# Nanobody variants against a Burkholderiales zinc-binding protein

The target is a zinc-binding protein from Burkholderiales, possibly a single domain of it: MVYACSGCSSVAQLANAFAVRLDRSGQAEMSCISGVGGRVPALTRIAQSGRPILAIDGCQLACVKACLEGVGVVASRHLVLNRIGATKRQHGECTEAEEAATWQSIRLALSEILLVPESMAGN

The starting nanobody (VHH), numbered sequentially rather than by an antibody scheme: EVQLVESGGGLVQPGGSLTLSCAASGFTSSYSMTAWYRQAPGKKRELVAFIALSMEPMYMDSVKGRFTISRDNAKNSVYLQMNSLRAEDTAVYYCAAILVRTQEQSWGQGTLVTVSS

Co-folded model of the target and the binder:
Amino acid sequence: MVYACSGCSSVAQLANAFAVRLDRSGQAEMSCISGVGGRVPALTRIAQSGRPILAIDGCQLACVKACLEGVGVVASRHLVLNRIGATKRQHGECTEAEEAATWQSIRLALSEILLVPESMAGN
Amino acid sequence: EVQLVESGGGLVQPGGSLTLSCAASGFTSSYSMTAWYRQAPGKKRELVAFIALSMEPMYMDSVKGRFTISRDNAKNSVYLQMNSLRAEDTAVYYCAAILVRTQEQSWGQGTLVTVSS
């Protein structure tokens, strides 16, 4: 599963764009963070399913993390884009260089949660 | 249930090339990721490369530029083209298929690649 914030800042919009890109490329299944925050039963049950979760927040406010914690869920990996190379710009956009650099971090984090070595999975 | 069979392993000299194949039986269009792992003697199994539904590959740094992963959906097969082989590439190579929506994982039995003079 992938969950991303979608606020007005550059990094929040980039987080959402990365989640959409992962979903449309078949690398992860995006689900609705608003439904988790709003305690919609079907979407909360999906978040609580035990599936590996990649959580993508734009900034230190960590809204996605807070929504998941509100239903007792800890993400398998949590990334904060303004901590890993993207600059928060209110009502603005990230640069192409910021996007490219942070995208590599997203794909690495995804690889760590979806591809578990057999020796570790057997425990 | 998906079953995976690796083939194409063997003995090759340093600097040589080898193509591994991973054939799936019972494969469905719902598979989203296929990966190659390797395990050298006395070491942990490590990720080598993976490919998603979009056919966008990813490689670990140790093999980037030397190995190429590709997918043929018509044949339900994934390939690993290994070039510029080194002694440290000697390992048993495994393919794995991961159904992202169900978290189902299937593993092959492995194929041995030996890089030696």
């Amino acid at each position: 599963m992938v969950y991303a914030c979608s606020g007005c800042s550059s990094v929040a919009q980039l987080a959402n764009a990365f989640a959409v890109r992962l979903d449309r490329s078949g690398q992860a299944e995006m689900s609705c963070i608003s439904g988790v925050g709003g305690r919609v039963p079907a979407l909360t049950r999906i978040a609580q399913s035990g599936r590996p979760i990649l959580a993508i927040d734009g900034c230190q406010l960590a809204c996605v993390k807070a929504c998941l914690e509100g239903v007792g869920v800890v993400a398998s990996r949590h990334l904060v884009l303004n901590r890993i190379g993207a600059t928060k710009r209110q009502h603005g956009e990230c640069t192409e260089a910021e996007e490219a650099a942070t995208w590599q971090s997203i794909r690495l984090a995804l690889s760590e949660i979806l591809l578990v070595p057999e020796s570790m999975a057997g425990n | 249930e998906v079953q995976l069979v690796e083939s194409g392993g063997g003995l090759v000299q340093p600097g040589g090339s080898l193509t591994l194949s991973c054939a799936a039986s019972g494969f469905t269009s719902s598979y989203s990721m296929t990966a190659w792992y390797r395990q050298a003697p006395g070491k942990k199994r490590e990720l080598v490369a993976f490919i998603a539904l979009s056919m966008e590959p990813m490689y670990m740094d140790s093999v980037k530029g030397r190995f190429t992963i590709s997918r043929d959906n018509a044949k339900n097969s994934v390939y690993l083209q290994m070039n510029s082989l080194r002694a440290e590439d000697t390992a048993v190579y495994y393919c794995a298929a991961i159904l992202v929506r169900t978290q189902e994982q299937s593993w092959g039995q492995g194929t041995l690649v030996t890089v030696s003079s």

All structures and binding changes described here are computed predictions, not measurements.

## 1. Ser54Ala + Ile98Asp

Ser54Ala in the nanobody's CDR2 loop plus Ile98Asp in CDR3 decreases predicted affinity relative to the start. Neither design has a reliable placement on the target, so contacts cannot explain the difference. The start remains the best design so far.

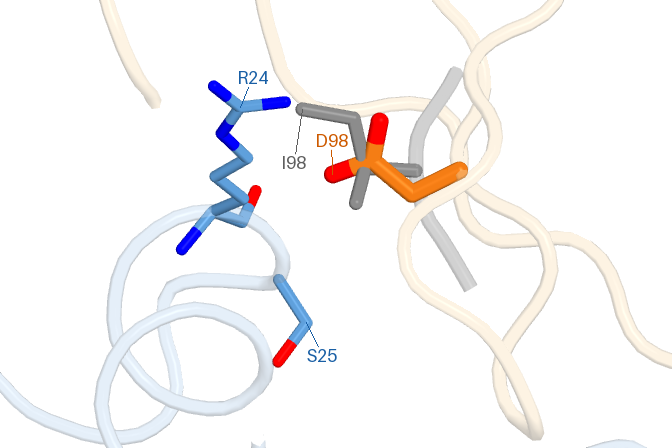
Ile98Asp near target Arg24 and Ser25, with the old binder overlaid on the new pose (old side chain gray, new orange, target residues blue). In every panel, a dashed line is a polar contact in that particular model; the discussion ignores those that don't recur across predictions.

## 2. Glu56Asp + Ile98Asp

Pairing Glu56Asp in CDR2 with Ile98Asp is also disfavored by the calculation, and the binding mode stays uncertain. Both mutants replace hydrophobic Ile98 with a charged residue, which may be the shared problem, but neither isolates that change.

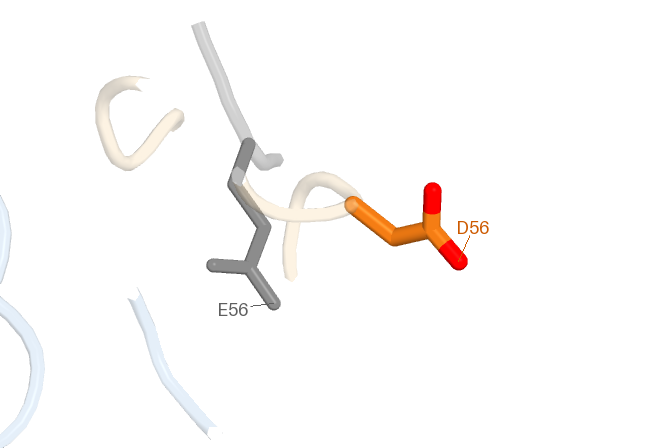
Glu56Asp, with the old binder overlaid on the new pose and no target residue close enough to draw.

## 3. Ser32Gln + Gln103Val

With Ser32Gln in CDR1 and Gln103Val in CDR3, predicted affinity increases, and both changes are carried forward. The nanobody now settles into a defined position, with Val103 against target Pro52 and Gln32 grazing target Gly26. A compact nonpolar valine plausibly suits the proline ring better than a polar amide, although either change could be responsible.

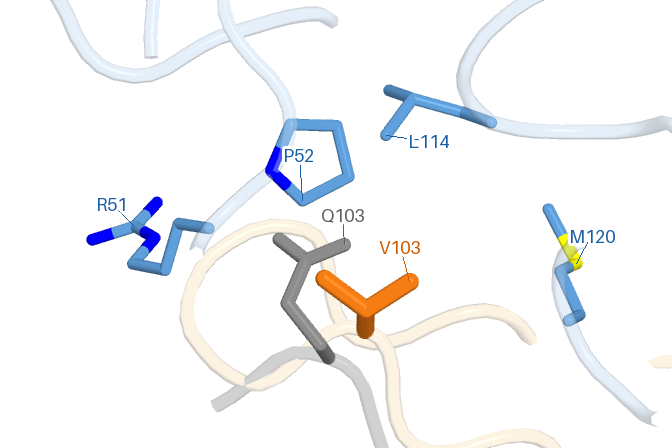
Gln103Val with target Arg51, Pro52, Leu114 and Met120.

## 4. Phe50Asp + Ser54Gln

The CDR2 mutant Phe50Asp + Ser54Gln sharply decreases predicted affinity. In the best design so far, Phe50 lies against target Arg107, Ser111 and Leu115, while Ser54 rests on target Ser25. The mutant has no dependable placement. Aspartate probably cannot replace the ring's broad nonpolar surface, even with an arginine nearby, and the larger glutamine may also contribute.

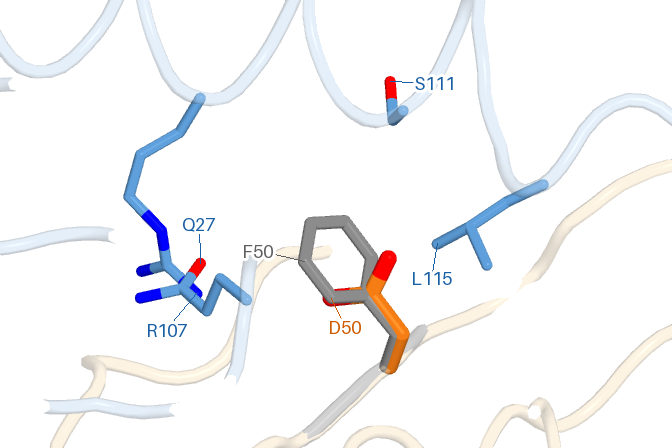
Phe50Asp overlaid on the earlier pose, with target Gln27, Arg107, Ser111 and Leu115.

## 5. Ser54Asp

Ser54Asp alone is strongly disfavored by the calculation. The small, neutral side chain beside target Ser25 becomes a carboxylate, and the complex is no longer well defined. With the surrounding loops as they are, this spot may have trouble accommodating the extra bulk or charge.

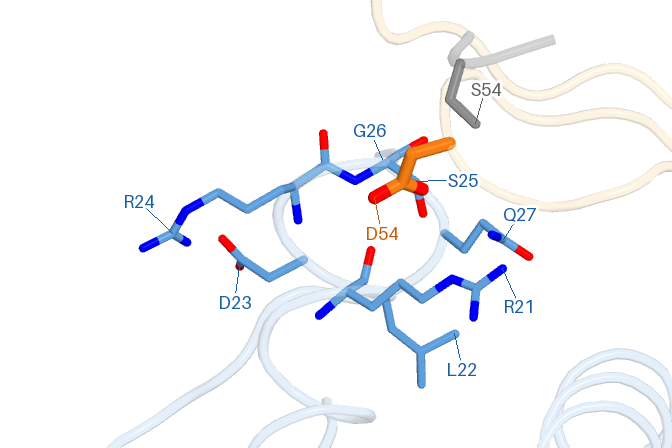
Ser54Asp overlaid on the earlier pose, with target residues Arg21 through Gln27.

## 6. Leu53Thr + Ile98Val

Predicted affinity decreases steeply for Leu53Thr in CDR2 plus Ile98Val in CDR3. Leu53 only brushes target Ser25, whereas Ile98 sits against target Leu115. Both changes remove nonpolar surface, and no clear binding mode survives. Poorer coverage of target Leu115 is a reasonable suspect, but the two effects cannot be separated.

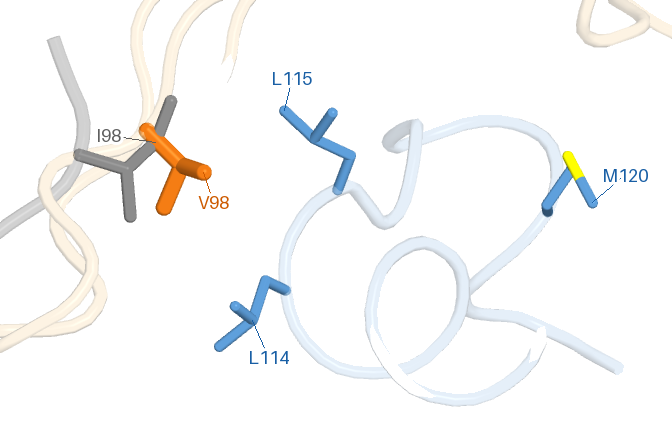
Ile98Val with target Leu114, Leu115 and Met120.

## 7. Tyr31Leu

The calculation strongly disfavors Tyr31Leu in CDR1. The tyrosine hydrogen-bonds to target Asp23 and lies across that residue and target Gly26, Ala28 and Glu29. Leucine offers neither a hydroxyl nor a flat ring, which may be why the mutant cannot be placed reliably.

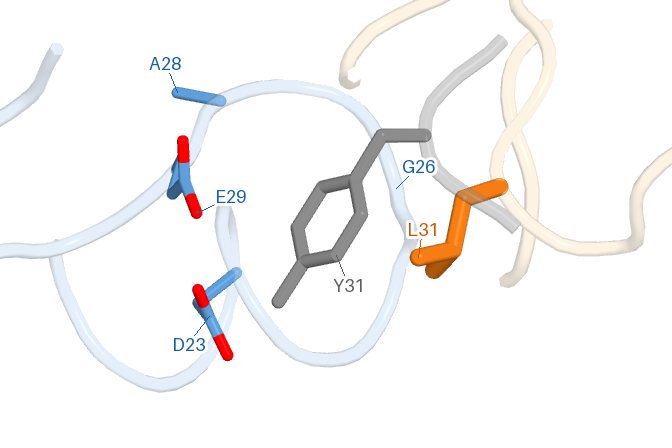
Tyr31Leu overlaid on the earlier pose, with target Asp23, Gly26, Ala28 and Glu29.

## 8. Met33Asp + Glu56Asp

Combining Met33Asp in CDR1 with Glu56Asp in CDR2 greatly decreases predicted affinity and leaves the binding mode unresolved. Met33 contacts target Gln27, Leu110, Leu114 and Leu115, a mostly hydrophobic setting that is unlikely to welcome a charge.

Glu56 forms salt bridges with target Arg21 and Arg107 and a hydrogen bond with target Trp103. Aspartate keeps the charge but is one methylene shorter, so it may not reach those partners. Either change could account for the loss.

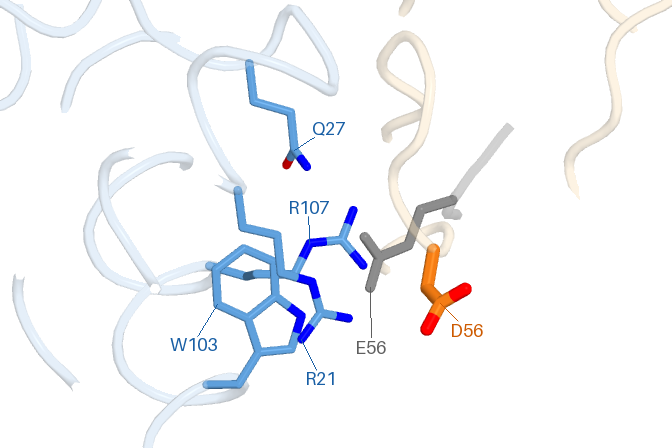
Glu56Asp overlaid on the earlier pose, with target Arg21, Gln27, Trp103 and Arg107.

## 9. Pro57Asn + Val100Thr

Pro57Asn in CDR2 plus Val100Thr in CDR3 is heavily disfavored by the calculation, and no convincing complex emerges. Pro57 makes only glancing contact with target Arg107, but its rigid ring may shape the loop beside binder Glu56. Val100 nestles against target Gln27, Ala28 and Leu114. Threonine has a similar shape but swaps a methyl for a hydroxyl, which could be costly to bury.

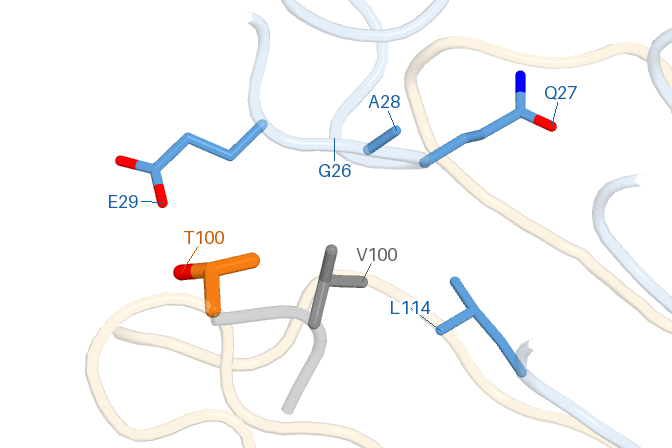
Val100Thr overlaid on the earlier pose, with target Gly26 through Glu29 and Leu114.

## 10. Phe50Leu

On its own, Phe50Leu causes a large decrease in predicted affinity. The ring that covers target Arg107, Ser111 and Leu115 is gone, and the nanobody's position becomes uncertain. Since leucine is also hydrophobic, the site appears to need phenylalanine's size or flatness as well.

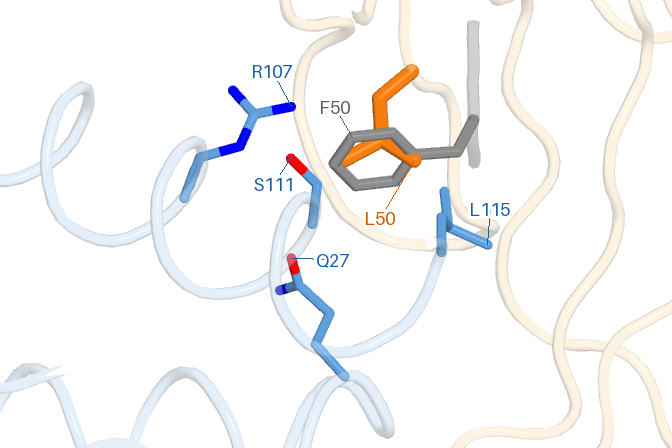
Phe50Leu with target Gln27, Arg107, Ser111 and Leu115.

## 11. Tyr31Phe + Ala52Gly

Predicted affinity decreases sharply with Tyr31Phe in CDR1 and Ala52Gly in CDR2. Phenylalanine keeps the ring but cannot hydrogen-bond to target Asp23. Glycine removes the methyl that touches target Gln27 and may loosen the loop. Together these small deletions leave no trustworthy pose, though their individual shares are unknown.

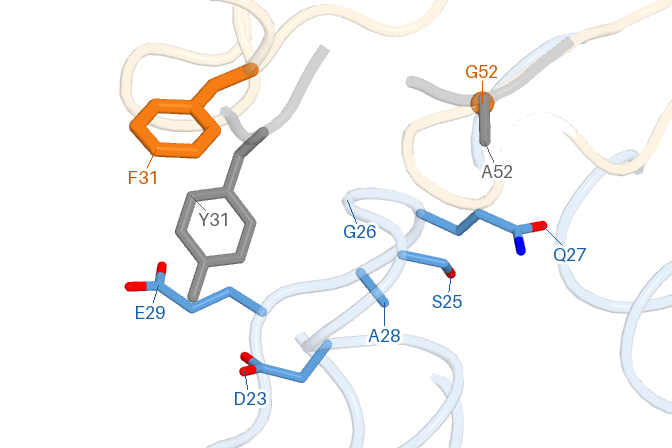
Tyr31Phe + Ala52Gly overlaid on the earlier pose, with target Asp23 and Ser25 through Glu29.

## 12. Met33Leu

Met33Leu in CDR1 is favored by the calculation and joins the best design so far. Leucine keeps methionine's contacts with target Gln27 and Leu115 but gives up those with target Leu110 and Leu114, so contacts alone do not explain the gain. A less flexible hydrophobic side chain may lose less freedom on binding.

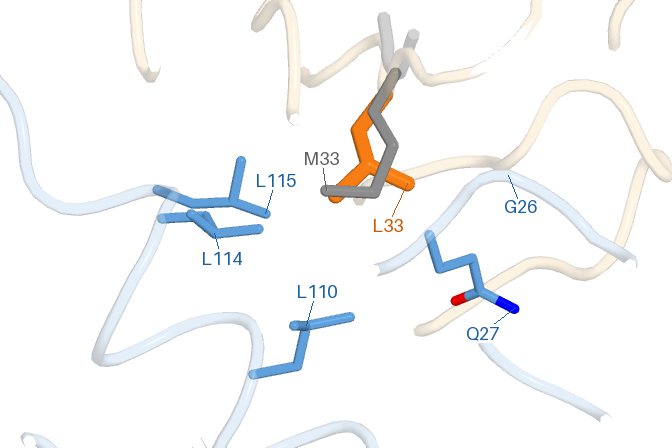
Met33Leu with target Gly26, Gln27, Leu110, Leu114 and Leu115.

## 13. Glu56Gly

With Glu56Gly in CDR2, predicted affinity decreases greatly. Glycine has no side chain to pair with target Arg21 and Arg107 or to hydrogen-bond with target Trp103, and the complex becomes poorly defined. This suggests that the glutamate is an anchor, although added backbone flexibility could also matter.

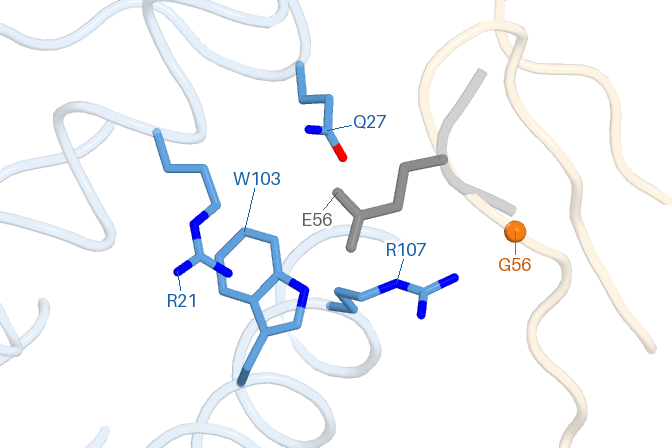
Glu56Gly with target Arg21, Gln27, Trp103 and Arg107.

## 14. Tyr31Phe + Ile98Leu

The calculation strongly disfavors Tyr31Phe + Ile98Leu, and the mutant finds no settled position. The hydroxyl that bonds to target Asp23 is again missing, while leucine shifts the branch point of the CDR3 side chain facing target Leu115. Both Tyr31Phe mutants point toward a role for the hydroxyl, but each carries a second change.

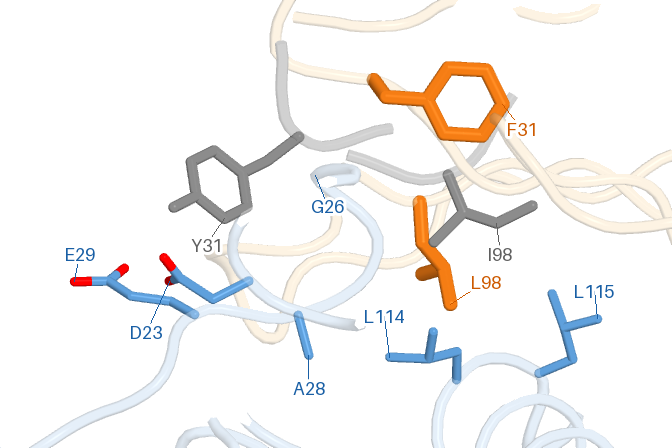
Tyr31Phe + Ile98Leu with target Asp23, Gly26, Ala28, Glu29, Leu114 and Leu115.

## 15. Ser54Asp + Met55Gly

The neighboring CDR2 changes Ser54Asp + Met55Gly increase predicted affinity, and both are kept. Asp54 touches target Ser25 more lightly than serine does, and binder position 55 has no consistent target contact before or after. The contacts therefore offer no clear explanation.

Ser54Asp alone is strongly disfavored in mutant 5, so context matters. An adjacent glycine might let the loop ease the carboxylate away from the target, but this background also contains Met33Leu.

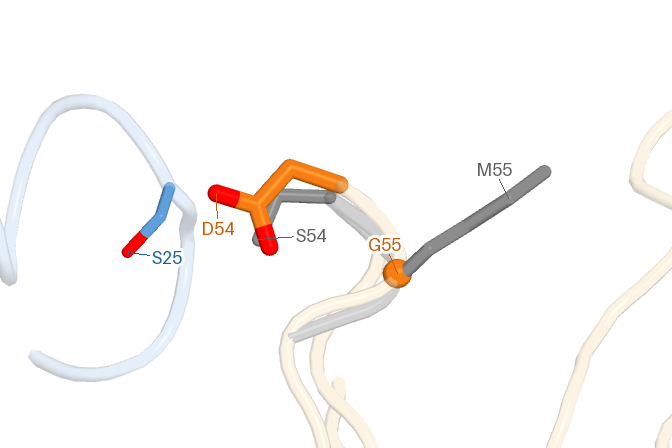
Ser54Asp + Met55Gly with target Ser25.

## 16. Tyr31Arg + Met58Ile

Tyr31Arg in CDR1 plus Met58Ile in CDR2 steeply decreases predicted affinity, although the complex stays well defined. Arg31 forms a salt bridge with target Asp23, hydrogen-bonds to the target backbone at Asp23 and Ala28, and still touches target Glu29. Ile58 retains methionine's contacts with target Arg107 and Leu108. Elsewhere, binder Gln105 gains packing and a hydrogen bond at target Glu118, and binder Asp54 settles against target Ser25.

However, the tyrosine's packing over target Asp23, Gly26 and Ala28 disappears, as does a backbone hydrogen bond between binder Gln32 and target Gly26. The new polar contacts may not make up for a poorer CDR1 fit, though a cost from isoleucine cannot be excluded.

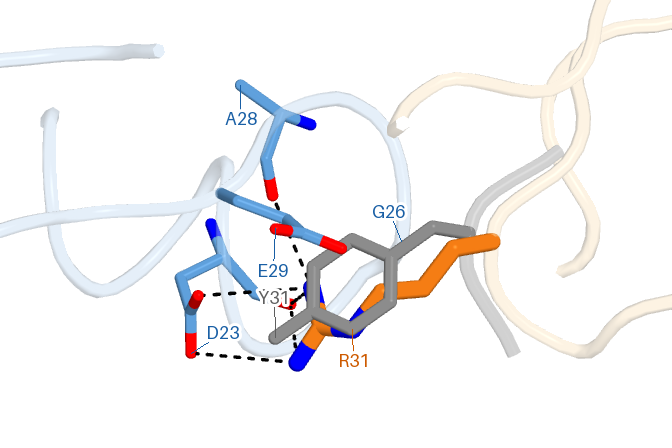
Tyr31Arg with target Asp23, Gly26, Ala28 and Glu29.

## 17. Ser30Asp

Predicted affinity increases with Ser30Asp in CDR1, making this the best design so far. Serine and aspartate both merely skim target Gly26, so no new contact accounts for the gain. Loop conformation or longer-range electrostatics might be involved.

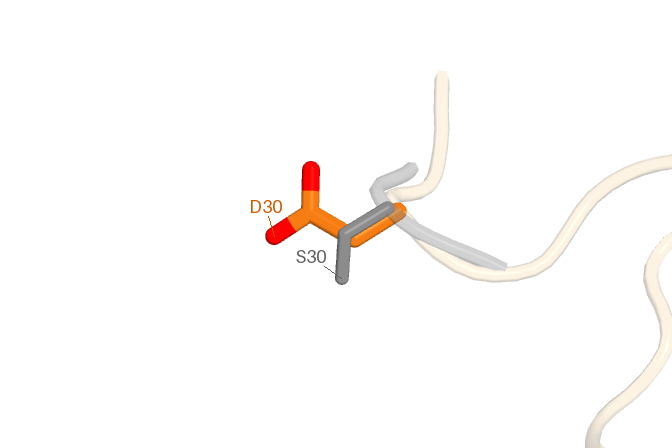
Ser30Asp, with no target residue close enough to draw.

## 18. Glu56Ser

Glu56Ser in CDR2 is disfavored by the calculation and is not kept. Serine preserves the backbone hydrogen bond with target Arg107. It loses the salt bridges to target Arg21 and Arg107, the hydrogen bond to target Trp103, and the accompanying packing. Along with the glycine and aspartate mutants, this suggests that both charge and reach matter here.

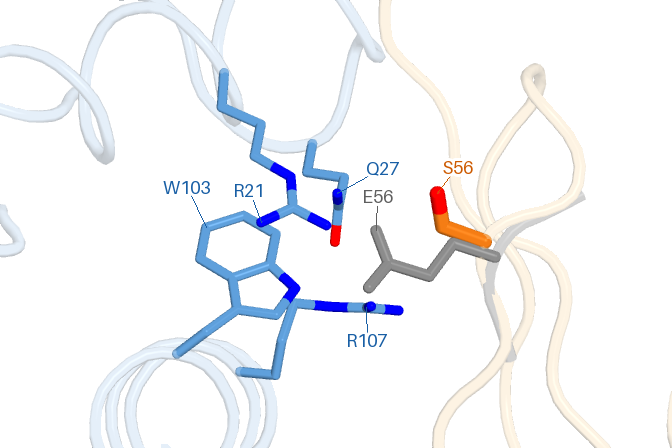
Glu56Ser with target Arg21, Gln27, Trp103 and Arg107.

## What the predictions favor for this target

The best design overall is mutant 17, which carries Ser30Asp + Ser32Gln + Met33Leu + Ser54Asp + Met55Gly + Gln103Val. Its predicted affinity is far higher than the start's, and its interface is confidently modelled.

Its sequence: EVQLVESGGGLVQPGGSLTLSCAASGFTSDYQLTAWYRQAPGKKRELVAFIALDGEPMYMDSVKGRFTISRDNAKNSVYLQMNSLRAEDTAVYYCAAILVRTVEQSWGQGTLVTVSS

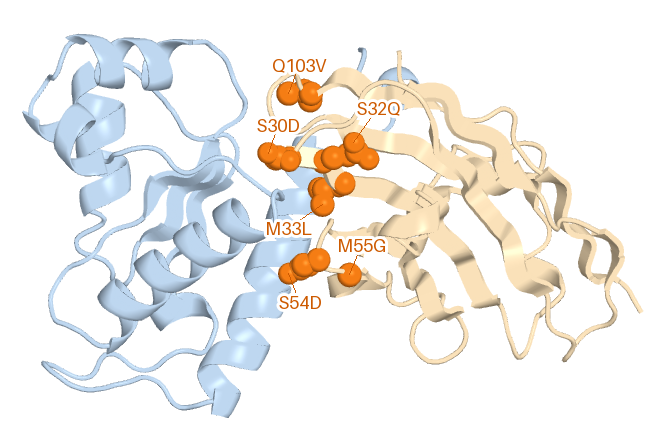
The final complex, with the target pale blue, the binder pale orange and side chains that differ from the start as orange spheres.

The predictions favor closely fitted hydrophobic coverage around target Leu114 and Leu115. The binder supplies it with aromatic Phe50 and aliphatic Leu33, Ile98, Val100 and Val103, the last also touching target Pro52. Binder framework residues Tyr37, Arg45, Leu47 and Trp107 extend this surface across target Leu115 and Pro117.

The favored polar anchors are binder Tyr31, whose ring and hydroxyl engage the target around Asp23, and binder Glu56, whose long acidic side chain reaches target Arg21, Trp103 and Arg107. Binder Arg101 adds a salt bridge with target Glu29, although no mutant tests it.

The calculations argue against shortening Glu56 or replacing the binder's rings at 31 and 50. Less directly, they argue against trimming the hydrophobic contacts or making them polar. There is more room for change at the lightly engaged binder positions 30, 54 and 55, though Asp54 is favored only in designs that also have Gly55 and Leu33.